Target, flavodoxin from Bacteroidota: MNKLILTLIAIMTLGFVTCAQNNGKNHMQNKKKALVVYFSATGTTAQKAKMIAEVTKGDLCEIAPSKPYSSTDLDWNNRQSRSSVEMNDSKARPELQKTDIDMSAYNCIFIGYPIWWNQAPRIINTFIESYNLKGKKLIPFATSGGSGINNSVRELKNTYTDLEWDNGRLLNSANSSAIQDWVNEVMAE

Starting design, a 63-residue minibinder: MLTYEELKELLEEGKYDEFYEEYQKVMEDKQRRAANGEGEDNDSLGMDLASLFWLYEDLKAKQ

This is the structural model for those sequences.
Amino acid sequence: MNKLILTLIAIMTLGFVTCAQNNGKNHMQNKKKALVVYFSATGTTAQKAKMIAEVTKGDLCEIAPSKPYSSTDLDWNNRQSRSSVEMNDSKARPELQKTDIDMSAYNCIFIGYPIWWNQAPRIINTFIESYNLKGKKLIPFATSGGSGINNSVRELKNTYTDLEWDNGRLLNSANSSAIQDWVNEVMAE
Amino acid sequence: MLTYEELKELLEEGKYDEFYEEYQKVMEDKQRRAANGEGEDNDSLGMDLASLFWLYEDLKAKQ
């Protein structure tokens, strides 16, 4: 009888693994799984990305250049600085520190960046081109010193016409409650 | 010091000489603060304000 019980347990374990995956899969299929990716030079965008990840219970991943930007690289007033050269070249693709991300785990990707020259930093283009984002809902968010998000999102939409873009949101003054309300709106469809 | 929106409003009103003078004050203050170790609190650094200068140049060139 112990052998028959062990056989039933093994069958139930295989069926339980399948049922647990099916039950977990069914429960997870009723929830959108979110990934929050971001580039941040001084931490302000990172702070907003963290708030989104907390609200969504999503995963958080930094978009980092393989060569970090130095203060000299970020001198926007020097036309020969790395950031100035990159932003004046729409085809620039700074090398990113690629992370093993299983994009199949997510149906919703929040993409965060500071507004640079009324656009997204070129490292965002490198990120988009480094992963398979087809079929994902892409939700931009941005921080700025006052400029809006609309032009940067328009440029991304025009560059990546086969991807699904939300209009996104500028989060300069958004607190946790505002972020929760916005996340509810964009994730409801 | 004028804000981004106040600077943008000067451009929309066609006040290009006033925009230039006020923009220079903001940028000189940012450079002075950077030289003194008083960095920016936002990730745009000065690049979102600098984009208004590109708009100013474009608008002025159309005159």

All structures and binding effects described here are computed predictions, not measurements.

## Variant 1: Y4T+L45K+W54T

In the starting binder, Tyr4 of helix 1 rests against the target's Gly146 and Ser147. On helix 3, Leu45 touches target Leu74, and Trp54 lies against target Asn88 and Trp117.

Predicted affinity falls sharply, and the starting design stays. The variant cannot be placed reliably on the target, so its contacts are unknown. Shrinking two aromatic rings and putting a charge beside a leucine could each weaken the packing, and their effects cannot be separated here.

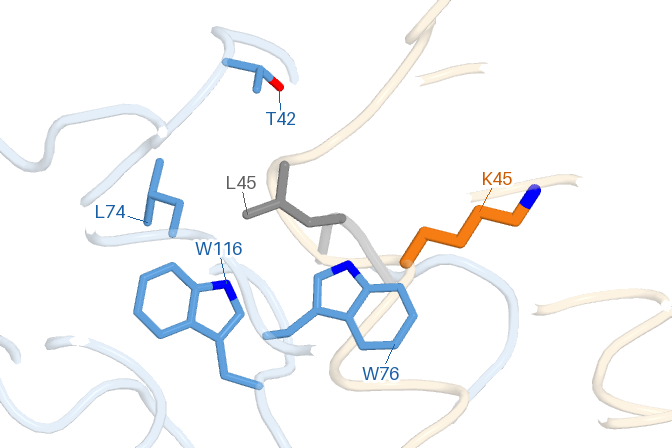
L45K laid onto the earlier pose near target Thr42, Leu74, Trp76 and Trp116, with the old side chain gray, the new one orange and target residues blue. These views use one predicted model apiece and draw its polar contacts as dashes; the text goes by what most predictions agree on, which may be fewer bonds.

## Variant 2: Y4E+W54Y

Binder Tyr4, next to target Gly146 and Ser147, becomes an acid. Trp54, next to target Asn88 and Trp117, becomes a smaller aromatic residue.

The pair is computed to be unfavorable and is dropped. Again the binding mode is uncertain. Tyrosine preserves a ring at position 54, whereas glutamate replaces one with a charge, so position 4 is a reasonable but unproven suspect.

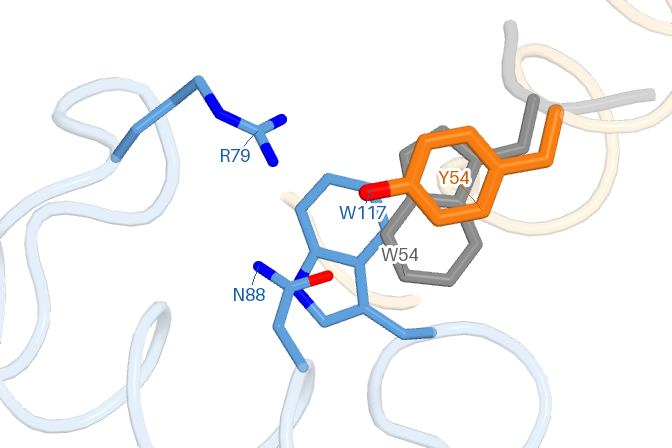
W54Y laid onto the earlier pose, with target Arg79, Asn88 and Trp117.

## Variant 3: N42Y+S51Y+W54N

All three changes lie on binder helix 3. Asn42 touches target Ser144, Ser51 touches target Trp117, and Trp54 spans target Asn88 and Trp117.

Predicted affinity is essentially unchanged, so the starting design remains the best design so far. Tyr51 lies against target Trp117 and Asn118, while Asn54 still meets Trp117 and hydrogen-bonds to target Arg79. Tyr42 finds no lasting partner, and binder Asp43 loses contacts with target Ser40, Ala41 and Trp116. Gains and losses may cancel, and in this combination Trp54 is replaceable.

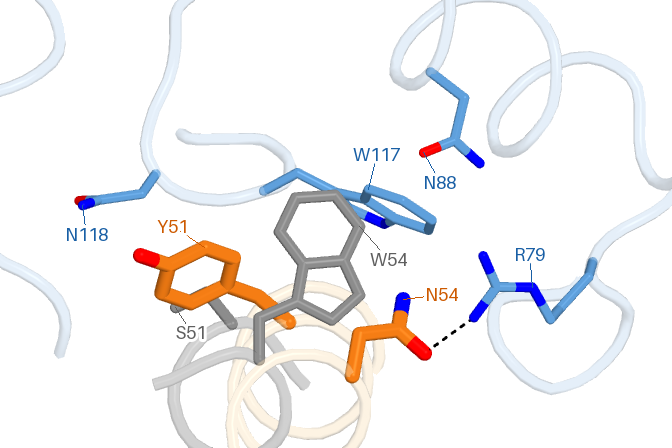
W54N and S51Y with target Arg79, Asn88, Trp117 and Asn118.

## Variant 4: Y4N+D48L

Binder Tyr4 sits by target Gly146 and Ser147. Asp48, on helix 3, hydrogen-bonds to the same loop through the backbone of Gly145 and Gly146.

These changes are computed to be strongly unfavorable and are discarded. No dependable pose emerges. An aspartate can accept hydrogen bonds from backbone NH groups, which a leucine side chain cannot do. Losing those bonds along with the neighboring ring plausibly loosens the hold on this loop.

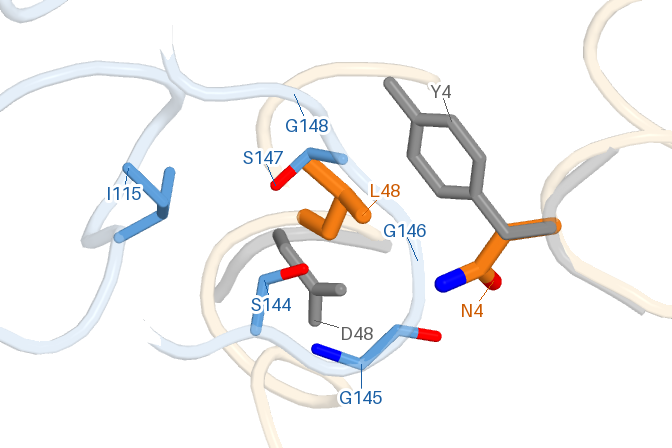
D48L and Y4N laid onto the earlier pose, with target Ile115 and the loop from Ser144 to Gly148.

## Variant 5: K30F+E40F+G46A

Neither binder Lys30, on helix 2, nor Glu40, in the loop after it, has a persistent target contact. Gly46, on helix 3, only grazes target Trp76.

Predicted affinity rises, and this becomes the best design so far. Phe30 and Ala46 both settle against target Trp76, while Phe40 meets target Thr44, Lys48, Thr143 and Asn172. The binder also shifts: its Asp41 reaches target Ser144, Leu45 reaches Gly145, and Asp48 bonds to the backbone of Trp117. Binder Asp43 loses target Ser40, and Tyr4 leaves Ser147.

The likely gain is nonpolar surface buried by positions that previously did little. Alanine also favors a helix more than glycine does, though no single change can be credited.

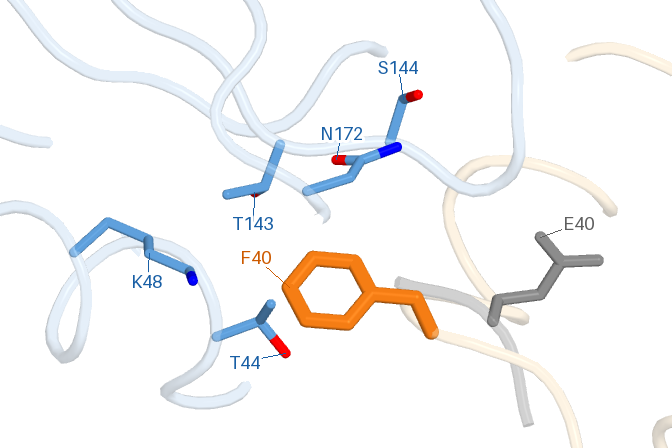
E40F, with the old binder laid onto the new pose, beside target Thr44, Lys48, Thr143, Ser144 and Asn172.

## Variant 6: Y4K+F40H+E57L

In the shifted pose, binder Tyr4 lies against target Trp117 and Asn118, and Phe40 occupies the patch around target Thr44 and Thr143. Glu57, on helix 3, just brushes target Arg79.

Predicted affinity drops steeply, so variant 5 is retained. The complex is too uncertain for its contacts to be read. Lysine and histidine are more polar than the residues they replace and may cover those surfaces less well, while Leu57 removes a negative charge near an arginine.

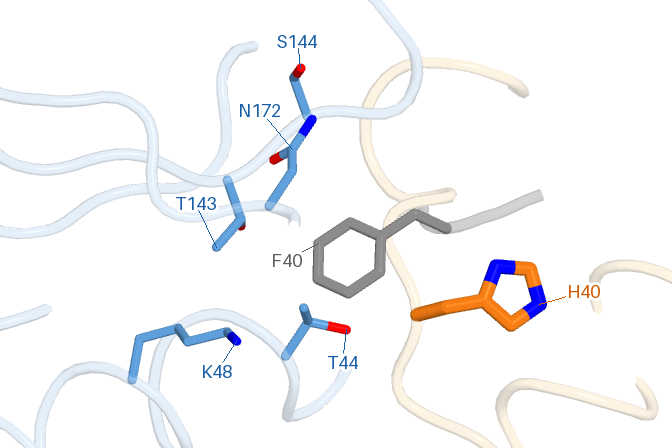
F40H with target Thr44, Lys48, Thr143, Ser144 and Asn172.

## Variant 7: Y4F+M27F

Binder Tyr4, against target Trp117 and Asn118, gives up its hydroxyl group. Met27, on helix 2, has no regular target partner in this pose.

The combination is computed to be favorable, and both changes are carried forward. Phe4 keeps the same neighbors, suggesting that the ring suffices without the hydroxyl. Phe27 makes no consistent target contact in this model, so the contacts do not explain the gain.

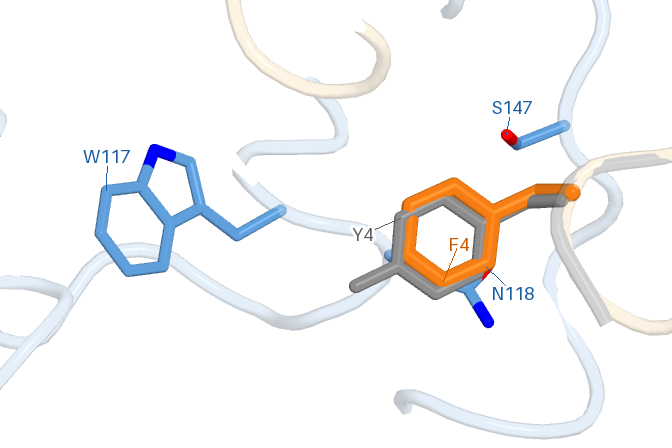
Y4F with target Trp117, Asn118 and Ser147.

## Variant 8: D43L+F53I

Both positions are on binder helix 3. Asp43 originally hydrogen-bonded to the target from Ser40 to Thr45, but now only skims Thr42. Phe53 has no stable target contact.

Predicted affinity rises, giving a new best design so far. Leu43 nestles against target Thr42 and Leu74, although binder Met47 loses touch with target Trp76. Ile53 also stays clear of the target. A carboxylate without hydrogen-bond partners is costly to bury, so leucine probably suits this spot better in the shifted pose. An indirect contribution from Ile53 remains possible.

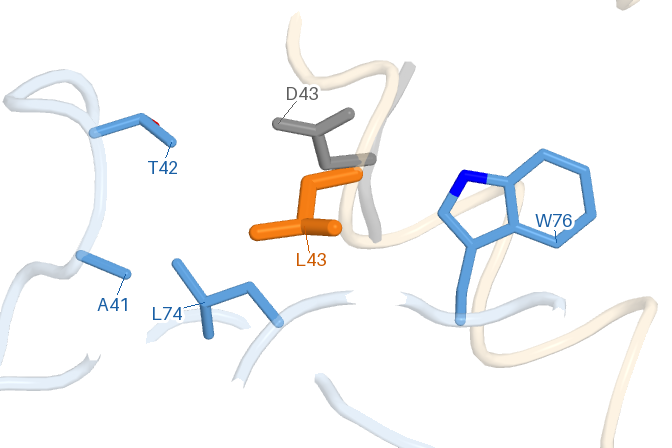
D43L with target Ala41, Thr42, Leu74 and Trp76.

## Variant 9: S44L+M47F

On binder helix 3, Ser44 hydrogen-bonds to the backbone of target Ile115 and Gly145 and touches Ser144. Met47 rests on target Leu74 and Trp116.

The variant is computed to be unfavorable, leaving variant 8 in place. Leu44 contacts target Thr44, Pro114, Thr143 and Ser144, and Phe47 extends to target Trp76, Ser83 and Trp117. Binder helix 1 also gains contacts with the target's Gly146 to Gly148. However, the serine's hydrogen bonds disappear, and binder Phe40 and Asp41 lose target Thr143. Broader contact apparently fails to make up for well-placed polar bonds.

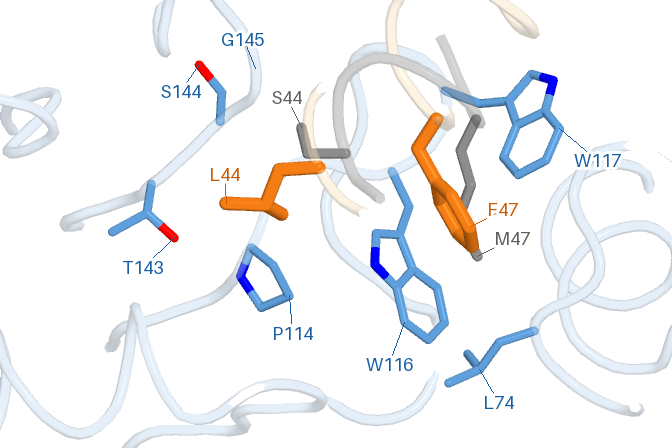
S44L and M47F with target Leu74, Pro114, Trp116, Trp117 and Thr143 to Gly145.

## Variant 10: K8D+S44L

Binder Lys8, on helix 1, does not engage the target. Ser44 supplies the hydrogen bonds to the backbone of target Ile115 and Gly145.

Predicted affinity falls, and neither change is kept. Asp8 makes no lasting contact, and Leu44 sits as it did in variant 9. Binder Phe40 loses target Thr143 and Asn172, while Asp41 trades its bond to Thr143 for one to target Thr42. The recurring disturbance suggests that leucine crowds this site, though the charge reversal at position 8 could also matter.

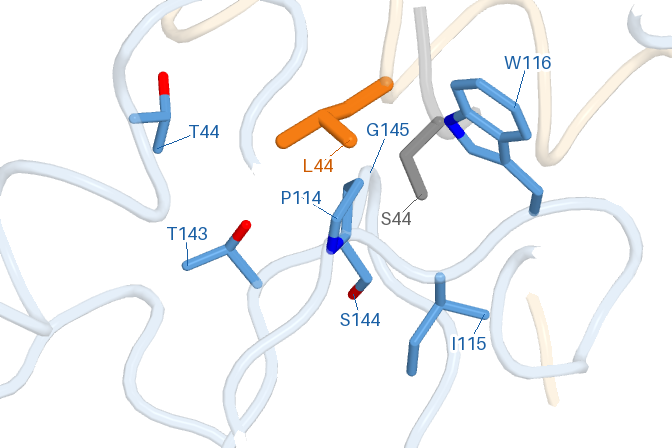
S44L with target Thr44, Pro114 to Trp116 and Thr143 to Gly145.

## Variant 11: F4E+L43M+D48W

Binder Phe4 now touches target Asn118, and Leu43 touches target Thr42 and Leu74. Asp48 hydrogen-bonds to target Ser147 and to the backbone of Trp117 and Asn118.

A large fall in predicted affinity leaves the best design so far unchanged. No trustworthy pose is found. Methionine is a mild substitute for leucine, so the likelier causes are the charge at position 4 and a bulky tryptophan that cannot reproduce the aspartate's bonds.

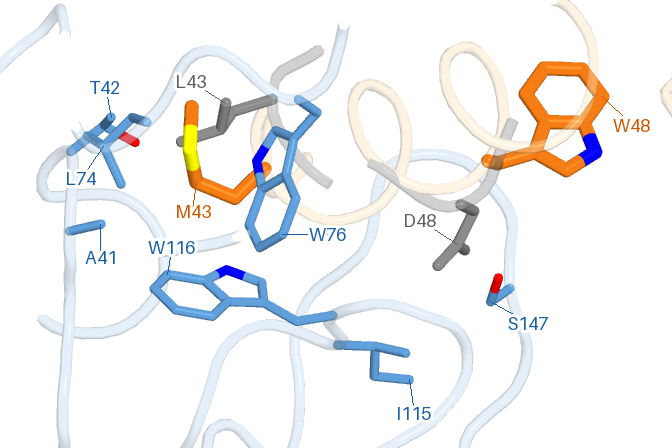
L43M and D48W with target Ala41, Thr42, Leu74, Trp76, Ile115, Trp116 and Ser147.

## Variant 12: F40L+D41L+S51Y

In the binder's loop, Phe40 contacts target Thr44, Thr143 and Asn172, while Asp41 hydrogen-bonds to Thr143 and touches Thr44 and Ser144. On helix 3, Ser51 meets target Trp117.

This set is computed to be highly unfavorable and is not kept. Leu40 makes only glancing contact with target Thr42, Leu41 disengages, and Tyr51 stays on Trp117. Binder Phe27, Ser44 and Met47 also lose interactions, with target Trp76, Gly145 and Leu74 respectively. Since S51Y was tolerated in variant 3, albeit in an earlier design, the loop changes are the more probable cause.

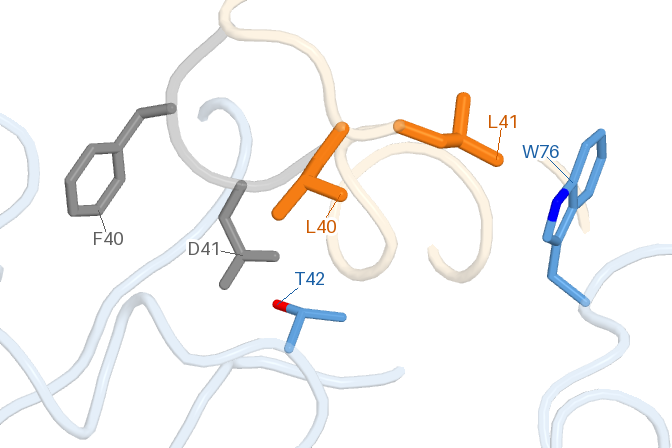
D41L and F40L, with the old binder laid onto the new pose, beside target Thr42 and Trp76.

## Variant 13: N42P+M47F

Binder Asn42, at the start of helix 3, no longer has a target partner. Met47 lies against target Leu74 and Trp116.

Predicted affinity falls, so variant 8 stands. Pro42 stays off the target, while Phe47 again adds target Trp76, Ser83 and Trp117 to its neighbors. The contacts offer no clear explanation. The rigid ring may fit less comfortably than flexible methionine, or proline may alter the start of the helix.

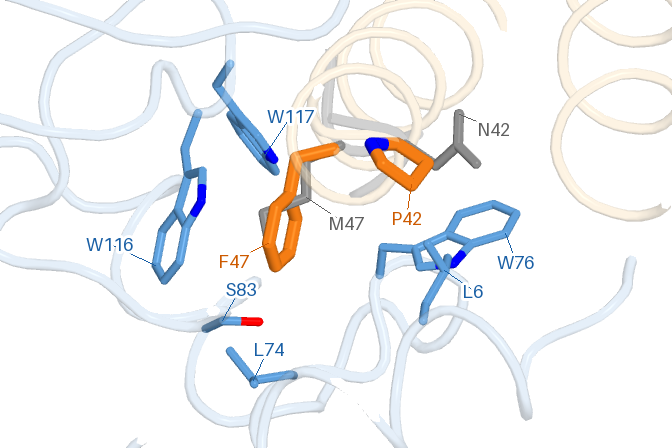
M47F and N42P with target Leu6, Leu74, Trp76, Ser83, Trp116 and Trp117.

## Variant 14: N42P+S44L

Binder Asn42, which is clear of the target, changes together with Ser44, which bonds to the backbone of target Ile115 and Gly145.

The result is computed to be unfavorable, and the variant is set aside. Pro42 again has no partner, and Leu44 touches target Pro114, Thr143 and Ser144. Binder Phe4 gains target Gly146 and Ser147, but Phe40 and Asp41 once more lose Thr143. S44L has never been tried alone, yet the same pattern with different companions points to a need for the small, polar serine.

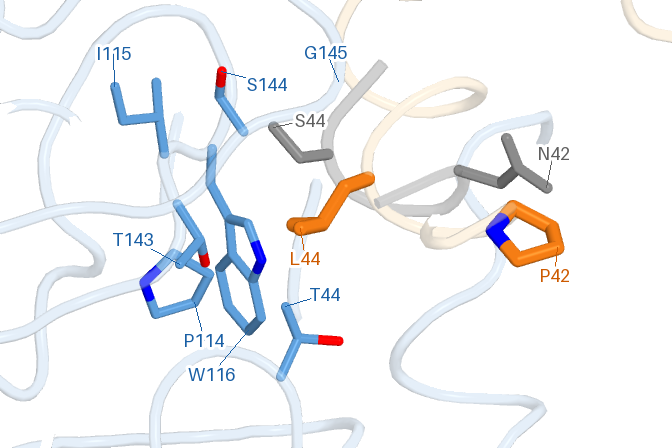
S44L and N42P with target Thr44, Pro114 to Trp116 and Thr143 to Gly145.

## Variant 15: F27L+A46I

In the best design so far, binder Phe27 on helix 2 and Ala46 on helix 3 both lie against target Trp76.

Predicted affinity falls markedly, and both changes are rejected. Leu27 loses the tryptophan, while Ile46 keeps it. New contacts from binder Trp54 to target Trp76, and from Asp41 to target Thr143, evidently do not compensate. The loss of an aromatic partner, crowding by the branched isoleucine, or both may be responsible.

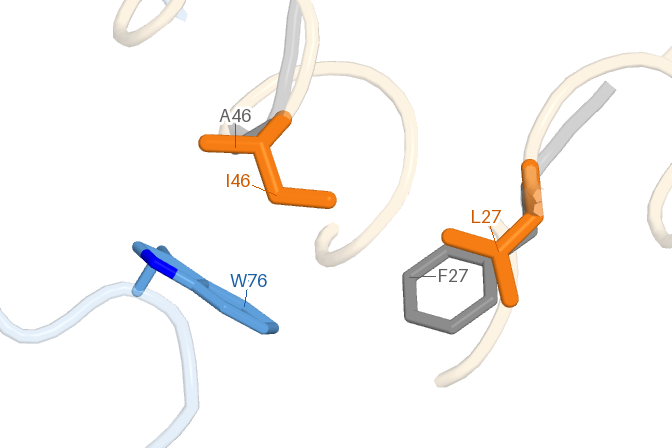
F27L and A46I with target Trp76.

## The resulting design

The best design overall is variant 8, carrying Y4F+M27F+K30F+E40F+D43L+G46A+F53I. Its predicted affinity is far above that of the start, and its interface is modelled with confidence.

Final sequence: MLTFEELKELLEEGKYDEFYEEYQKVFEDFQRRAANGEGFDNLSLAMDLASLIWLYEDLKAKQ

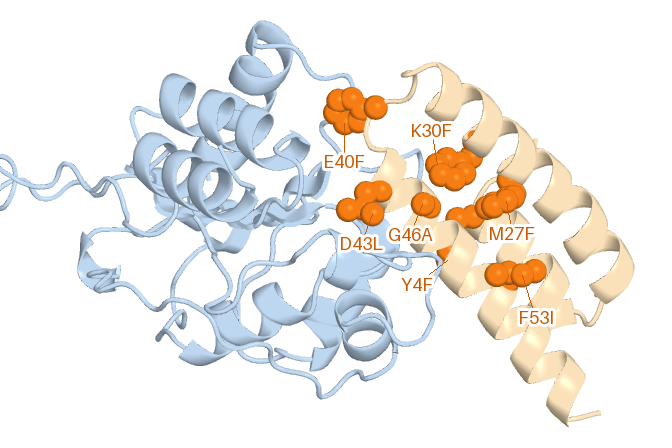
The whole final complex, with the target pale blue, the binder pale orange and the side chains that differ from the start as orange spheres.

## What this target wants

The predictions favor nonpolar cover for the target's loops. Binder Phe27, Phe30, Ala46 and Ala50 gather around target Trp76, combining aromatic rings with small side chains. Leu43 and Met47 cover target Leu74, Phe40 lies on target Thr44, Thr143 and Asn172, and position 4 does best with a ring near target Asn118.

They also favor compact polar side chains where the target offers hydrogen bonds. Binder Ser44 bonds to the backbone of target Ile115 and Gly145, Asp48 to Trp117, Asn118 and Ser147, and Asp41 to Thr143. Further along helix 3, Ser51 and Trp54 meet target Trp117 and appear more tolerant of change, while Asp58 forms a salt bridge with target Arg79.

Because the changes came in groups, these preferences are inferences. The predictions argue against hydrophobic replacements at binder positions 41, 44 and 48, against giving up the rings at 4, 27 and 40, and against extra bulk at 46 and 47.